Biochemist: This site on a TIR domain-containing protein from unclassified Acidobacteriota mixes acidic and basic side chains with a few nonpolar ones. How does a nanobody grip it without burying unpaired charges?

The target sequence is: MSYKAFVSSTVKDIDLARDLAQRLEGAGIKVNAVDKAAASGEVISTKIKRALTEADEVFVILTQESLDNSNLMFEIGAASSLRKRITPIVVGLEPGELPSIIRNLKYVRYPDVGKYIEGLERQAKAA

The starting nanobody is: QVQLVESGGGLVQPGRSLRLSCAASGYTISDKTMAWYRQAPGKQRELVASITRSDRTEYADSVKGRFTISRDNGKNTVYLQMNSLKPEDTAVYYCNVIGKGYWGQGTQVTVSS

Backbone model:
Amino acid sequence: MSYKAFVSSTVKDIDLARDLAQRLEGAGIKVNAVDKAAASGEVISTKIKRALTEADEVFVILTQESLDNSNLMFEIGAASSLRKRITPIVVGLEPGELPSIIRNLKYVRYPDVGKYIEGLERQAKAA
Amino acid sequence: QVQLVESGGGLVQPGRSLRLSCAASGYTISDKTMAWYRQAPGKQRELVASITRSDRTEYADSVKGRFTISRDNGKNTVYLQMNSLKPEDTAVYYCNVIGKGYWGQGTQVTVSS
Repeated sequence: MSYKAFVSSTVKDIDLARDLAQRLEGAGIKVNAVDKAAASGEVISTKIKRALTEADEVFVILTQESLDNSNLMFEIGAASSLRKRITPIVVGLEPGELPSIIRNLKYVRYPDVGKYIEGLERQAKAA
Repeated sequence: QVQLVESGGGLVQPGRSLRLSCAASGYTISDKTMAWYRQAPGKQRELVASITRSDRTEYADSVKGRFTISRDNGKNTVYLQMNSLKPEDTAVYYCNVIGKGYWGQGTQVTVSS
């Protein structure tokens, strides 16, 4: 059974999420959803809820433009309540700009994503 | 047809500077995250610097303080200013549009005494 990832971002950051998804898949990690945390008031589909529930790790793309996004924060809360491994990918942000909920997680700076994925690839091969 | 053309590479002595350019055609870069990657012989391609659509920059630890990424949206061009070059900076440097799979052909930088 393959290691499964869920990738979450705002609409404005979808290119970063797509890049991450492609790199994860290149390392043999299945990306079962790339979710665009939509504008306030949109209903999260059953397909997205299932993809989140089935994921082994949840990646969250964070940029200056996404820090105040309530739907993105809701997805983080949902993943946390399901006790998922949550890995924020921090792009162009200093630690002092991060909300406390993110600072308390093991986040990864964007330049270090390659090294992080190499670690996951080794885990996937061992399984 | 989208093209990214890197230029400005060369052979330089340690401690010197180079400025790389990446001119884009057939594609507008103003609202994109752009990156410079490098690949040394026998090594995996690594991210060197990125610039977000809001002009936030980020650097690999090995180049932070020495390299500066910038862009000129009017010229549809991304730059990498490379100061205090070291032999370990020797690589082919590539420009990339993050998330779109557009890559240039690369420009060779060789730092040697």

Structural biologist: All structures and binding effects here come from prediction, not laboratory measurement. Numbering is sequential, not an antibody scheme. Each variant is built on, and compared with, the best design so far, the baseline.

Biochemist: Binder Gly99, in CDR3, grazes target Asp15, Asp19 and Gln22. Does G99S enhance binding?

Structural biologist: No, predicted binding falls sharply, and no reliable complex emerges. Perhaps even a small side chain is crowded here, or the loop needs glycine's backbone freedom.

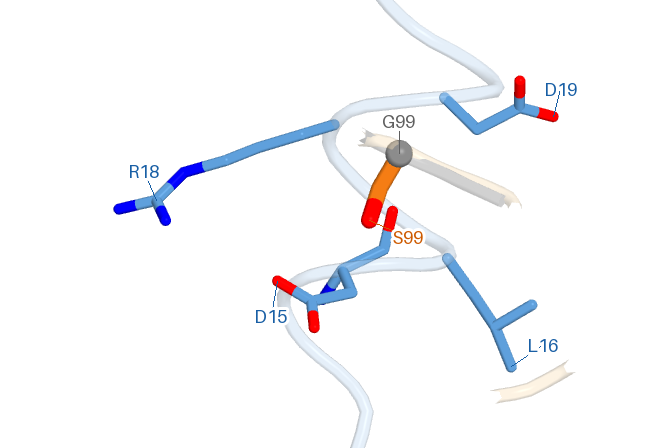
G99S near target Asp15, Leu16, Arg18 and Asp19, with the old side chain gray, the new orange and target residues blue. Dashes in these pictures mark polar contacts in a single prediction; the discussion ignores those that don't recur across predictions.

Biochemist: Besides Gly99, binder Lys32 in CDR1 brushes target Asp15, while in CDR2 Thr57 brushes target Gly92 and Tyr59's backbone hydrogen-bonds to target Arg109. Does K32R+T57L+Y59R+G99R undermine the baseline?

Structural biologist: Yes, severely, in the prediction. Its placement is uncertain, and no one substitution can be blamed.

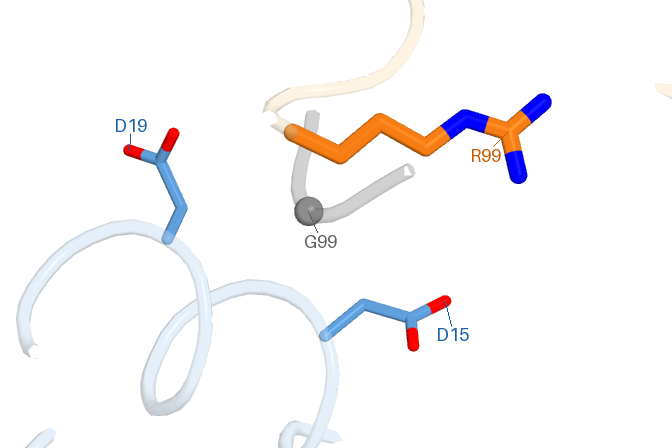
G99R beside target Asp15 and Asp19.

Biochemist: Binder Thr33 rests against target Leu16, Thr52 skims target Val91, and Ser54 hydrogen-bonds to target Glu65. Is T33S+T52S+S54N+G99Y favourable or unfavourable?

Structural biologist: Strongly unfavourable, as computed, with no dependable docking. Losing Gly99 is a suspect, though it isn't isolated here.

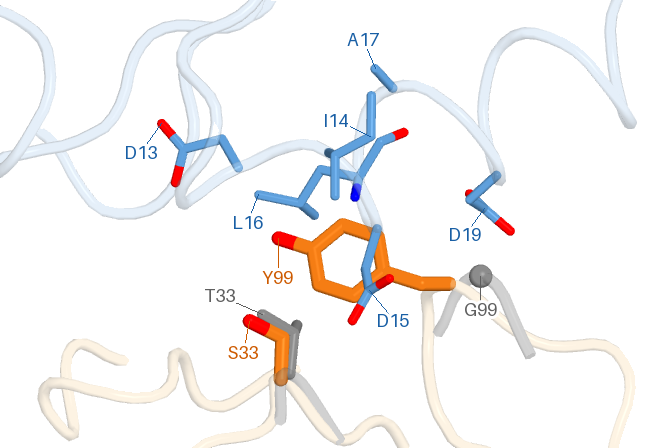
G99Y and T33S, overlaid on the baseline pose, near target Asp15, Leu16 and Asp19.

Biochemist: Binder Arg53, in CDR2, lies against target Lys12, hydrogen-bonds to its backbone and pairs with target Asp13. What does K32G+R53P+S54G+Y59W do?

Structural biologist: It greatly impairs predicted binding, leaving no trustworthy arrangement. Proline and glycine could reshape the loop, but the effects can't be separated.

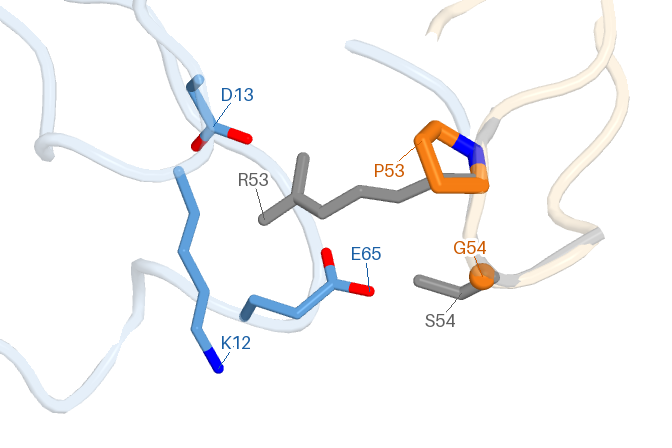
R53P and S54G, overlaid on the baseline pose, near target Lys12, Asp13 and Glu65.

Biochemist: Binder Arg56, also in CDR2, packs against target Gln64 and Gly92, hydrogen-bonds to Gln64 and the Gly92 backbone, and salt-bridges to Glu97. Is binding diminished with R56T?

Structural biologist: Yes, the predicted loss is large, and the complex is unresolved. Threonine presumably lacks the reach and charge to serve those partners.

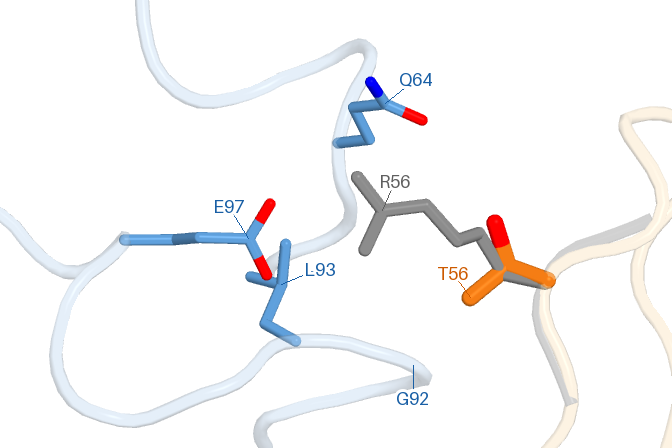
R56T, overlaid on the baseline pose, near target Gln64, Gly92 and Glu97.

Biochemist: Binder Thr52 only skims target Val91. Does T52L enhance binding?

Structural biologist: Yes, predicted binding improves, and this becomes the baseline. Leucine packs against Val91, probably covering nonpolar surface that threonine hardly reaches. That apparently outweighs the lost packing of binder Thr33 on target Leu16 and binder Ser50 on target Tyr110, and Ser54's lost hydrogen bond.

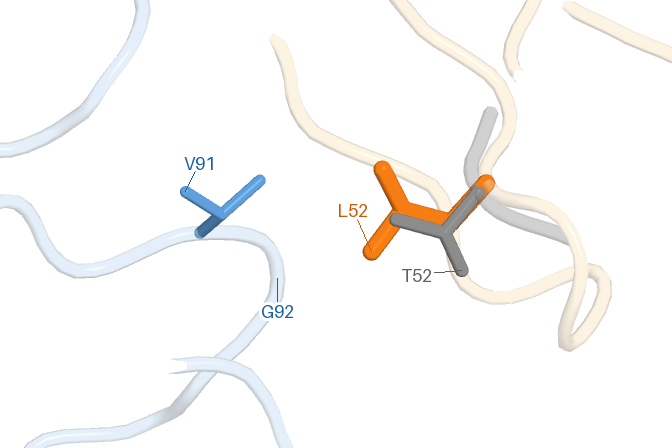
T52L beside target Val91 and Gly92.

Biochemist: Binder Gly99 still grazes target Asp15, Asp19 and Gln22. Does G99L undermine the new baseline?

Structural biologist: Yes, heavily, according to the model, which finds no convincing fit. A nonpolar side chain fails as the polar serine does, suggesting a problem of space or backbone shape.

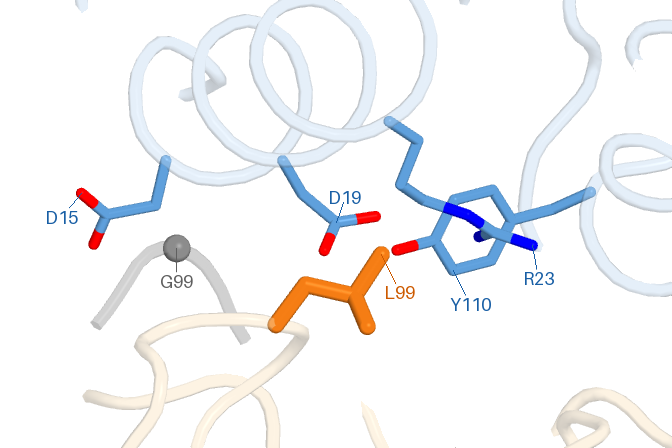
G99L, overlaid on the baseline pose, near target Asp15, Asp19, Arg23 and Tyr110.

Biochemist: Binder Asp31 and Asp55 make no lasting contact, Thr33 now just brushes target Leu16, and Leu52 covers target Val91. Is D31K+T33V+L52G+D55G favourable?

Structural biologist: It is predicted to be very unfavourable, without a settled complex. Removing the leucine plausibly contributes, but the others may too.

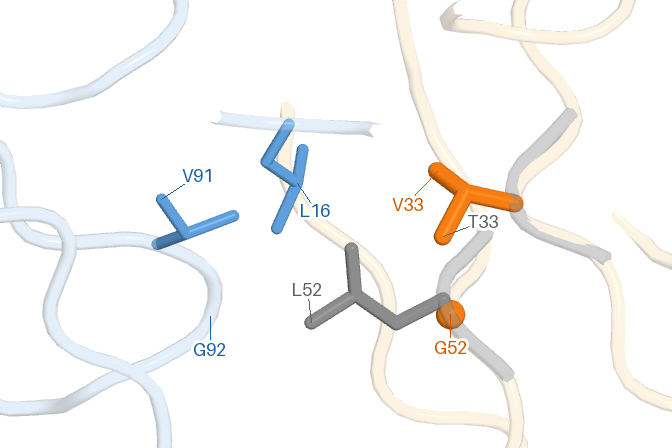
T33V and L52G, overlaid on the baseline pose, near target Leu16, Val91 and Gly92.

Biochemist: Binder Arg53 keeps its contacts with target Lys12 and now salt-bridges to target Glu65. What does R53N do?

Structural biologist: It leaves predicted binding about unchanged, so the baseline stays. Asparagine merely grazes Lys12, while an unfavourable approach between binder Asp61 and target Asp112 disappears. Either that compensates, or arginine's contacts contribute little overall.

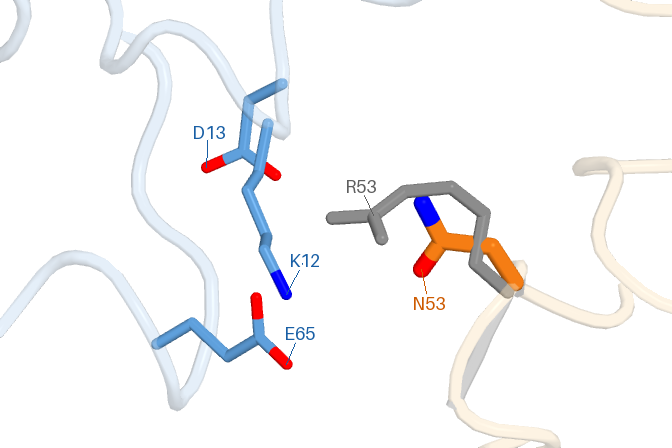
R53N near target Lys12, Asp13 and Glu65.

Biochemist: Starting from that same arginine, is binding diminished with R53Y?

Structural biologist: No, it is predicted to be enhanced, and Tyr53 joins the baseline. It packs against target Lys12 and Glu65 and hydrogen-bonds to target Asp13 and Thr63; binder Leu52 now reaches Thr63 too. A neutral ring with a polar tip probably suits this mixed-charge patch, offering more surface than asparagine without arginine's charge beside a lysine.

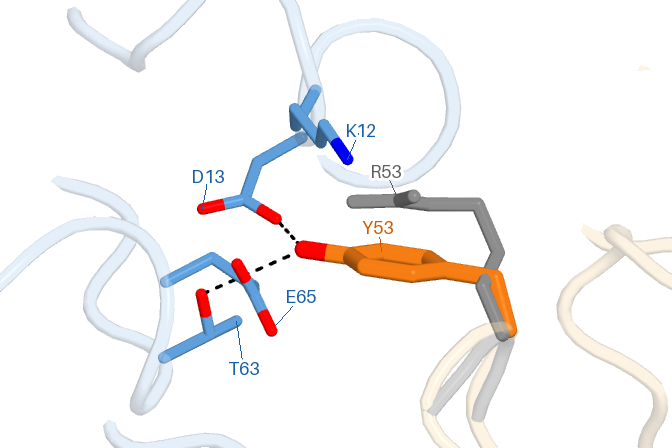
R53Y among target Lys12, Asp13, Thr63 and Glu65.

Biochemist: Binder Ser54 now sits at the fringe of target Glu65. Does S54N enhance binding?

Structural biologist: No, predicted binding is essentially unaltered, and serine stays. Asparagine hydrogen-bonds to Glu65, but that may gain little over bonding to water.

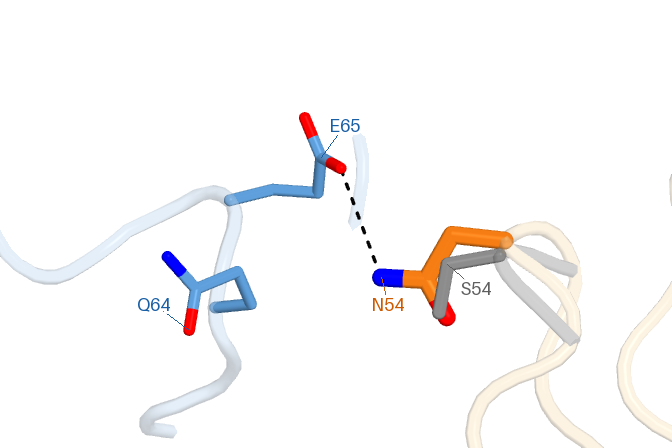
S54N near target Gln64 and Glu65.

Biochemist: Binder Leu52 nestles against target Thr63 and Val91. Does L52Y undermine that?

Structural biologist: Yes, the computed setback is large. Tyrosine keeps Val91 and reaches target Gly92 and Tyr110, but loses Thr63, and binder Glu58 stops packing against Gly92. The ring is probably too bulky for a space that leucine fits.

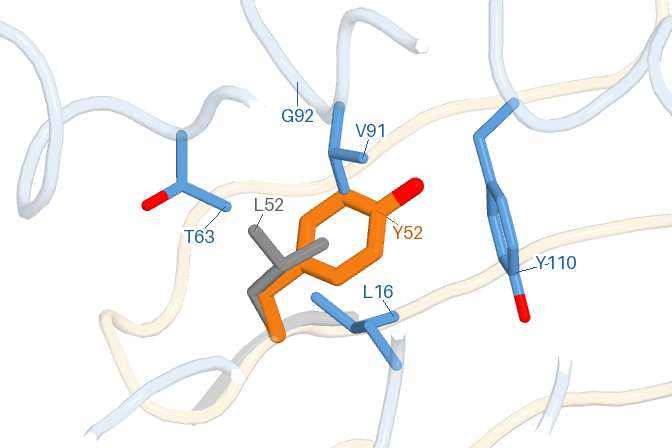
L52Y among target Thr63, Val91, Gly92 and Tyr110.

Biochemist: Binder Ser50 brushes target Tyr110, while Leu52, Tyr53 and Arg56 hold the patch around target Thr63, Gln64 and Val91. Is S50G+L52Q+Y53T+R56K favourable or unfavourable?

Structural biologist: Highly unfavourable in the prediction, with no credible binding mode. Several well-connected side chains change together, so this can't tell us whether lysine alone could replace Arg56.

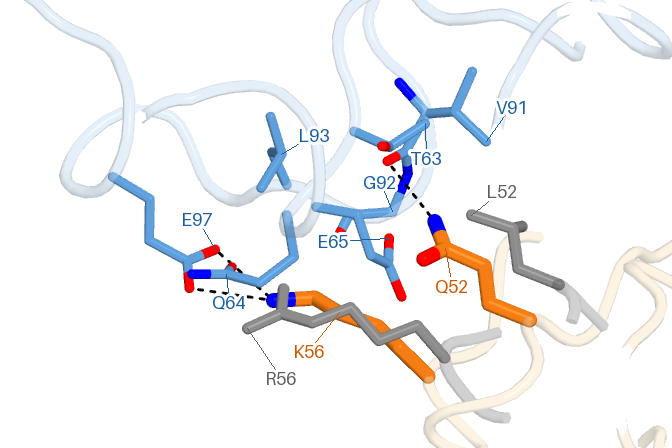
R56K and L52Q near target Thr63, Gln64, Val91 and Glu97.

Biochemist: Binder Gly99 lightly touches target Asp15, Arg18, Asp19 and Gln22. What does G99K do?

Structural biologist: It badly impairs modelled binding. Lysine lies against Asp15, but neighbouring binder Lys100 loses its salt bridge to that residue. The added side chain seems to disturb an existing pairing.

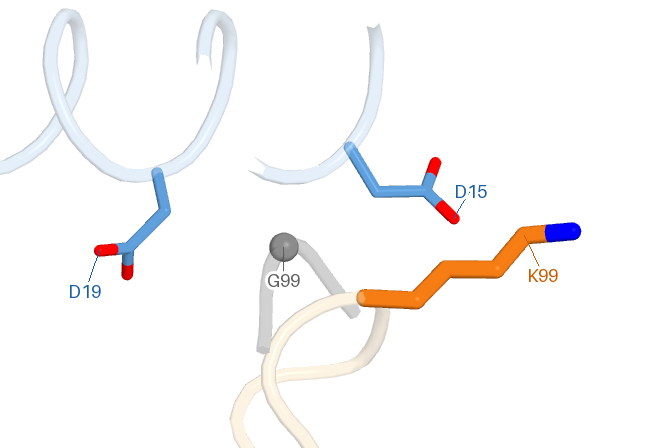
G99K beside target Asp15 and Asp19.

Biochemist: Binder Ile98, in CDR3, packs against target Leu16, Asp19 and Tyr110. Is binding diminished with I98L?

Structural biologist: Yes, greatly diminished, as predicted. Leucine touches the same residues, so the contacts don't explain it. Isoleucine's branching next to the backbone might matter.

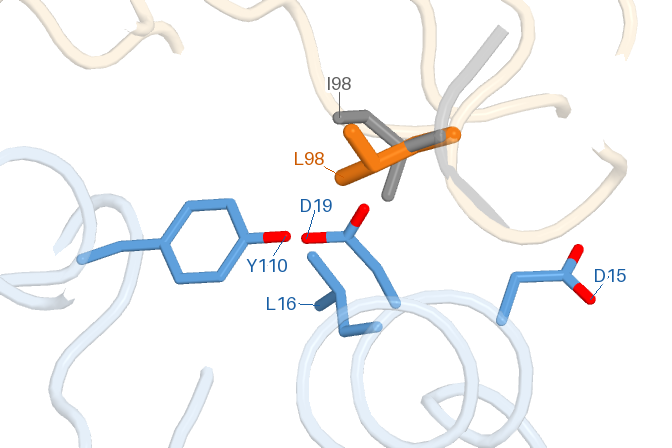
I98L among target Asp15, Leu16, Asp19 and Tyr110.

Biochemist: Binder Glu58, in CDR2, packs against target Val91, Gly92 and Pro111, hydrogen-bonds to the Gly92 backbone and pairs with Arg109. Does T33S+Y53N+E58Y+I98V, which also alters the residues facing target Leu16 and Lys12, enhance binding?

Structural biologist: No, expected binding drops steeply, and the docking is unreliable. Losing the Tyr53 ring, shortening Ile98 and crowding position 58 are all possible causes.

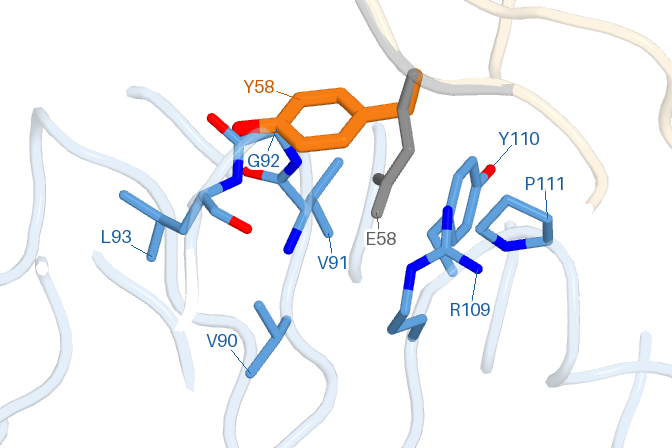
E58Y, overlaid on the baseline pose, near target Val91, Gly92, Arg109 and Pro111.

Biochemist: Binder Gly99 borders target Asp15, Arg18 and Asp19. Does G99R alone undermine the baseline?

Structural biologist: Yes, by a wide predicted margin. Arginine packs against Arg18 and Asp19, bringing positive charges together, and binder Lys100 again loses its bridge to Asp15. Repulsion may add to the damage, but since serine and leucine also fail, space or backbone shape is the likelier common cause.

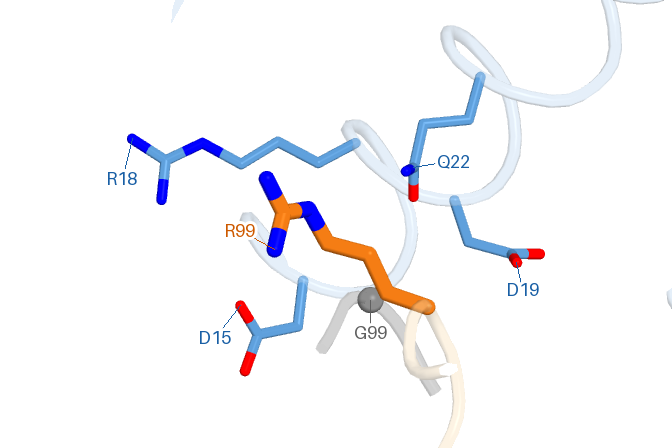
G99R near target Asp15, Arg18, Asp19 and Gln22.

Biochemist: Binder Ser50 and Ile98 both meet target Tyr110, while Arg56 and Glu58 pair with target Glu97 and Arg109. Is S50R+R56L+E58D+I98V favourable?

Structural biologist: It is computed to be deeply unfavourable, with no well-defined complex. That fits the earlier cost of replacing Arg56, without proving it responsible.

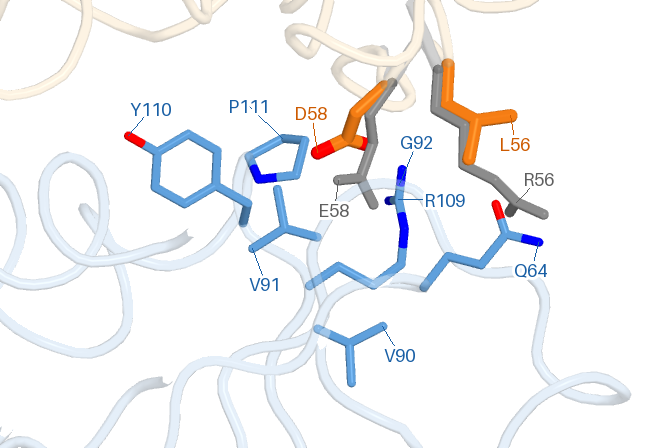
R56L and E58D, overlaid on the baseline pose, near target Gln64, Gly92 and Arg109.

Biochemist: Binder Ser54 skims target Glu65, Asp55 has no stable partner, Glu58 bonds to target Gly92 and Arg109, and Lys100 pairs with target Asp15, close to target Arg18. What does S54N+D55G+E58T+K100R do?

Structural biologist: It enhances predicted binding and becomes the baseline. Asn54 rests against Glu65, and Gly55 stays out of contact. Thr58 packs against target Val91 and Pro111, giving up glutamate's hydrogen bond and salt bridge. Arg100 keeps the Asp15 bridge and adds packing there, though still near Arg18. Binder Arg56 regains packing against Gly92, while Ile98 loses target Tyr110.

Closer packing may offset the lost bonds, but no single substitution earns the credit; S54N alone looks neutral.

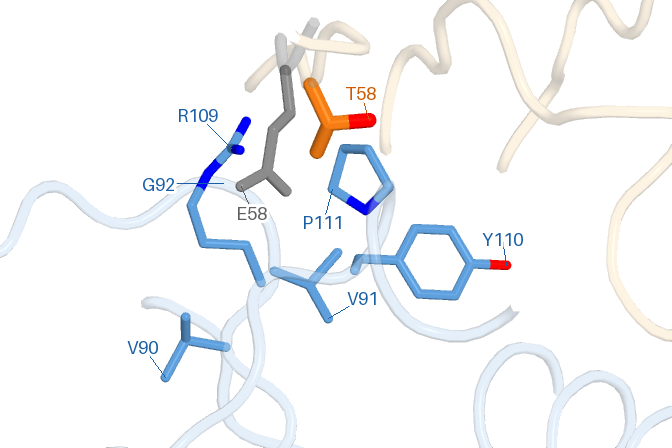
E58T near target Val91, Gly92, Arg109 and Pro111.

Biochemist: Which design comes out best overall?

Structural biologist: That last one, carrying T52L+R53Y+S54N+D55G+E58T+K100R. It is predicted to bind far better than the start, with a confidently modelled interface.

Its sequence is: QVQLVESGGGLVQPGRSLRLSCAASGYTISDKTMAWYRQAPGKQRELVASILYNGRTTYADSVKGRFTISRDNGKNTVYLQMNSLKPEDTAVYYCNVIGRGYWGQGTQVTVSS

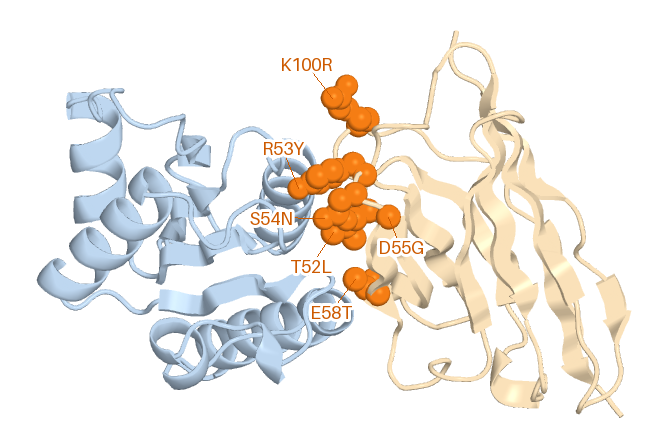
The final complex, with the target pale blue, the binder pale orange and side chains differing from the start as orange spheres.

Biochemist: So what does this target want from a binder?

Structural biologist: The predictions favour a CDR2 with medium-sized, nonpolar Leu52 against target Val91, aromatic Tyr53 between target Lys12 and Glu65 with hydrogen bonds to Asp13 and Thr63, and long, positive Arg56 linking target Gln64, Gly92 and Glu97. Binder position 54 accepts serine or asparagine, and 58 can be threonine, at least alongside its companion substitutions.

In CDR3, they favour Ile98 against target Leu16 and Asp19, glycine at 99, and a positive residue at 100 for target Asp15. Supporting contacts, never tested singly, come from binder framework Leu47 on target Tyr110 and Pro111, and from binder Asp61 and the Tyr59 backbone at target Arg109.

They argue against a side chain at binder position 99, tyrosine at 52, shortening Arg56 to threonine, and even swapping Ile98 for leucine. In these models, fit appears to matter more than simply adding a contact or charge.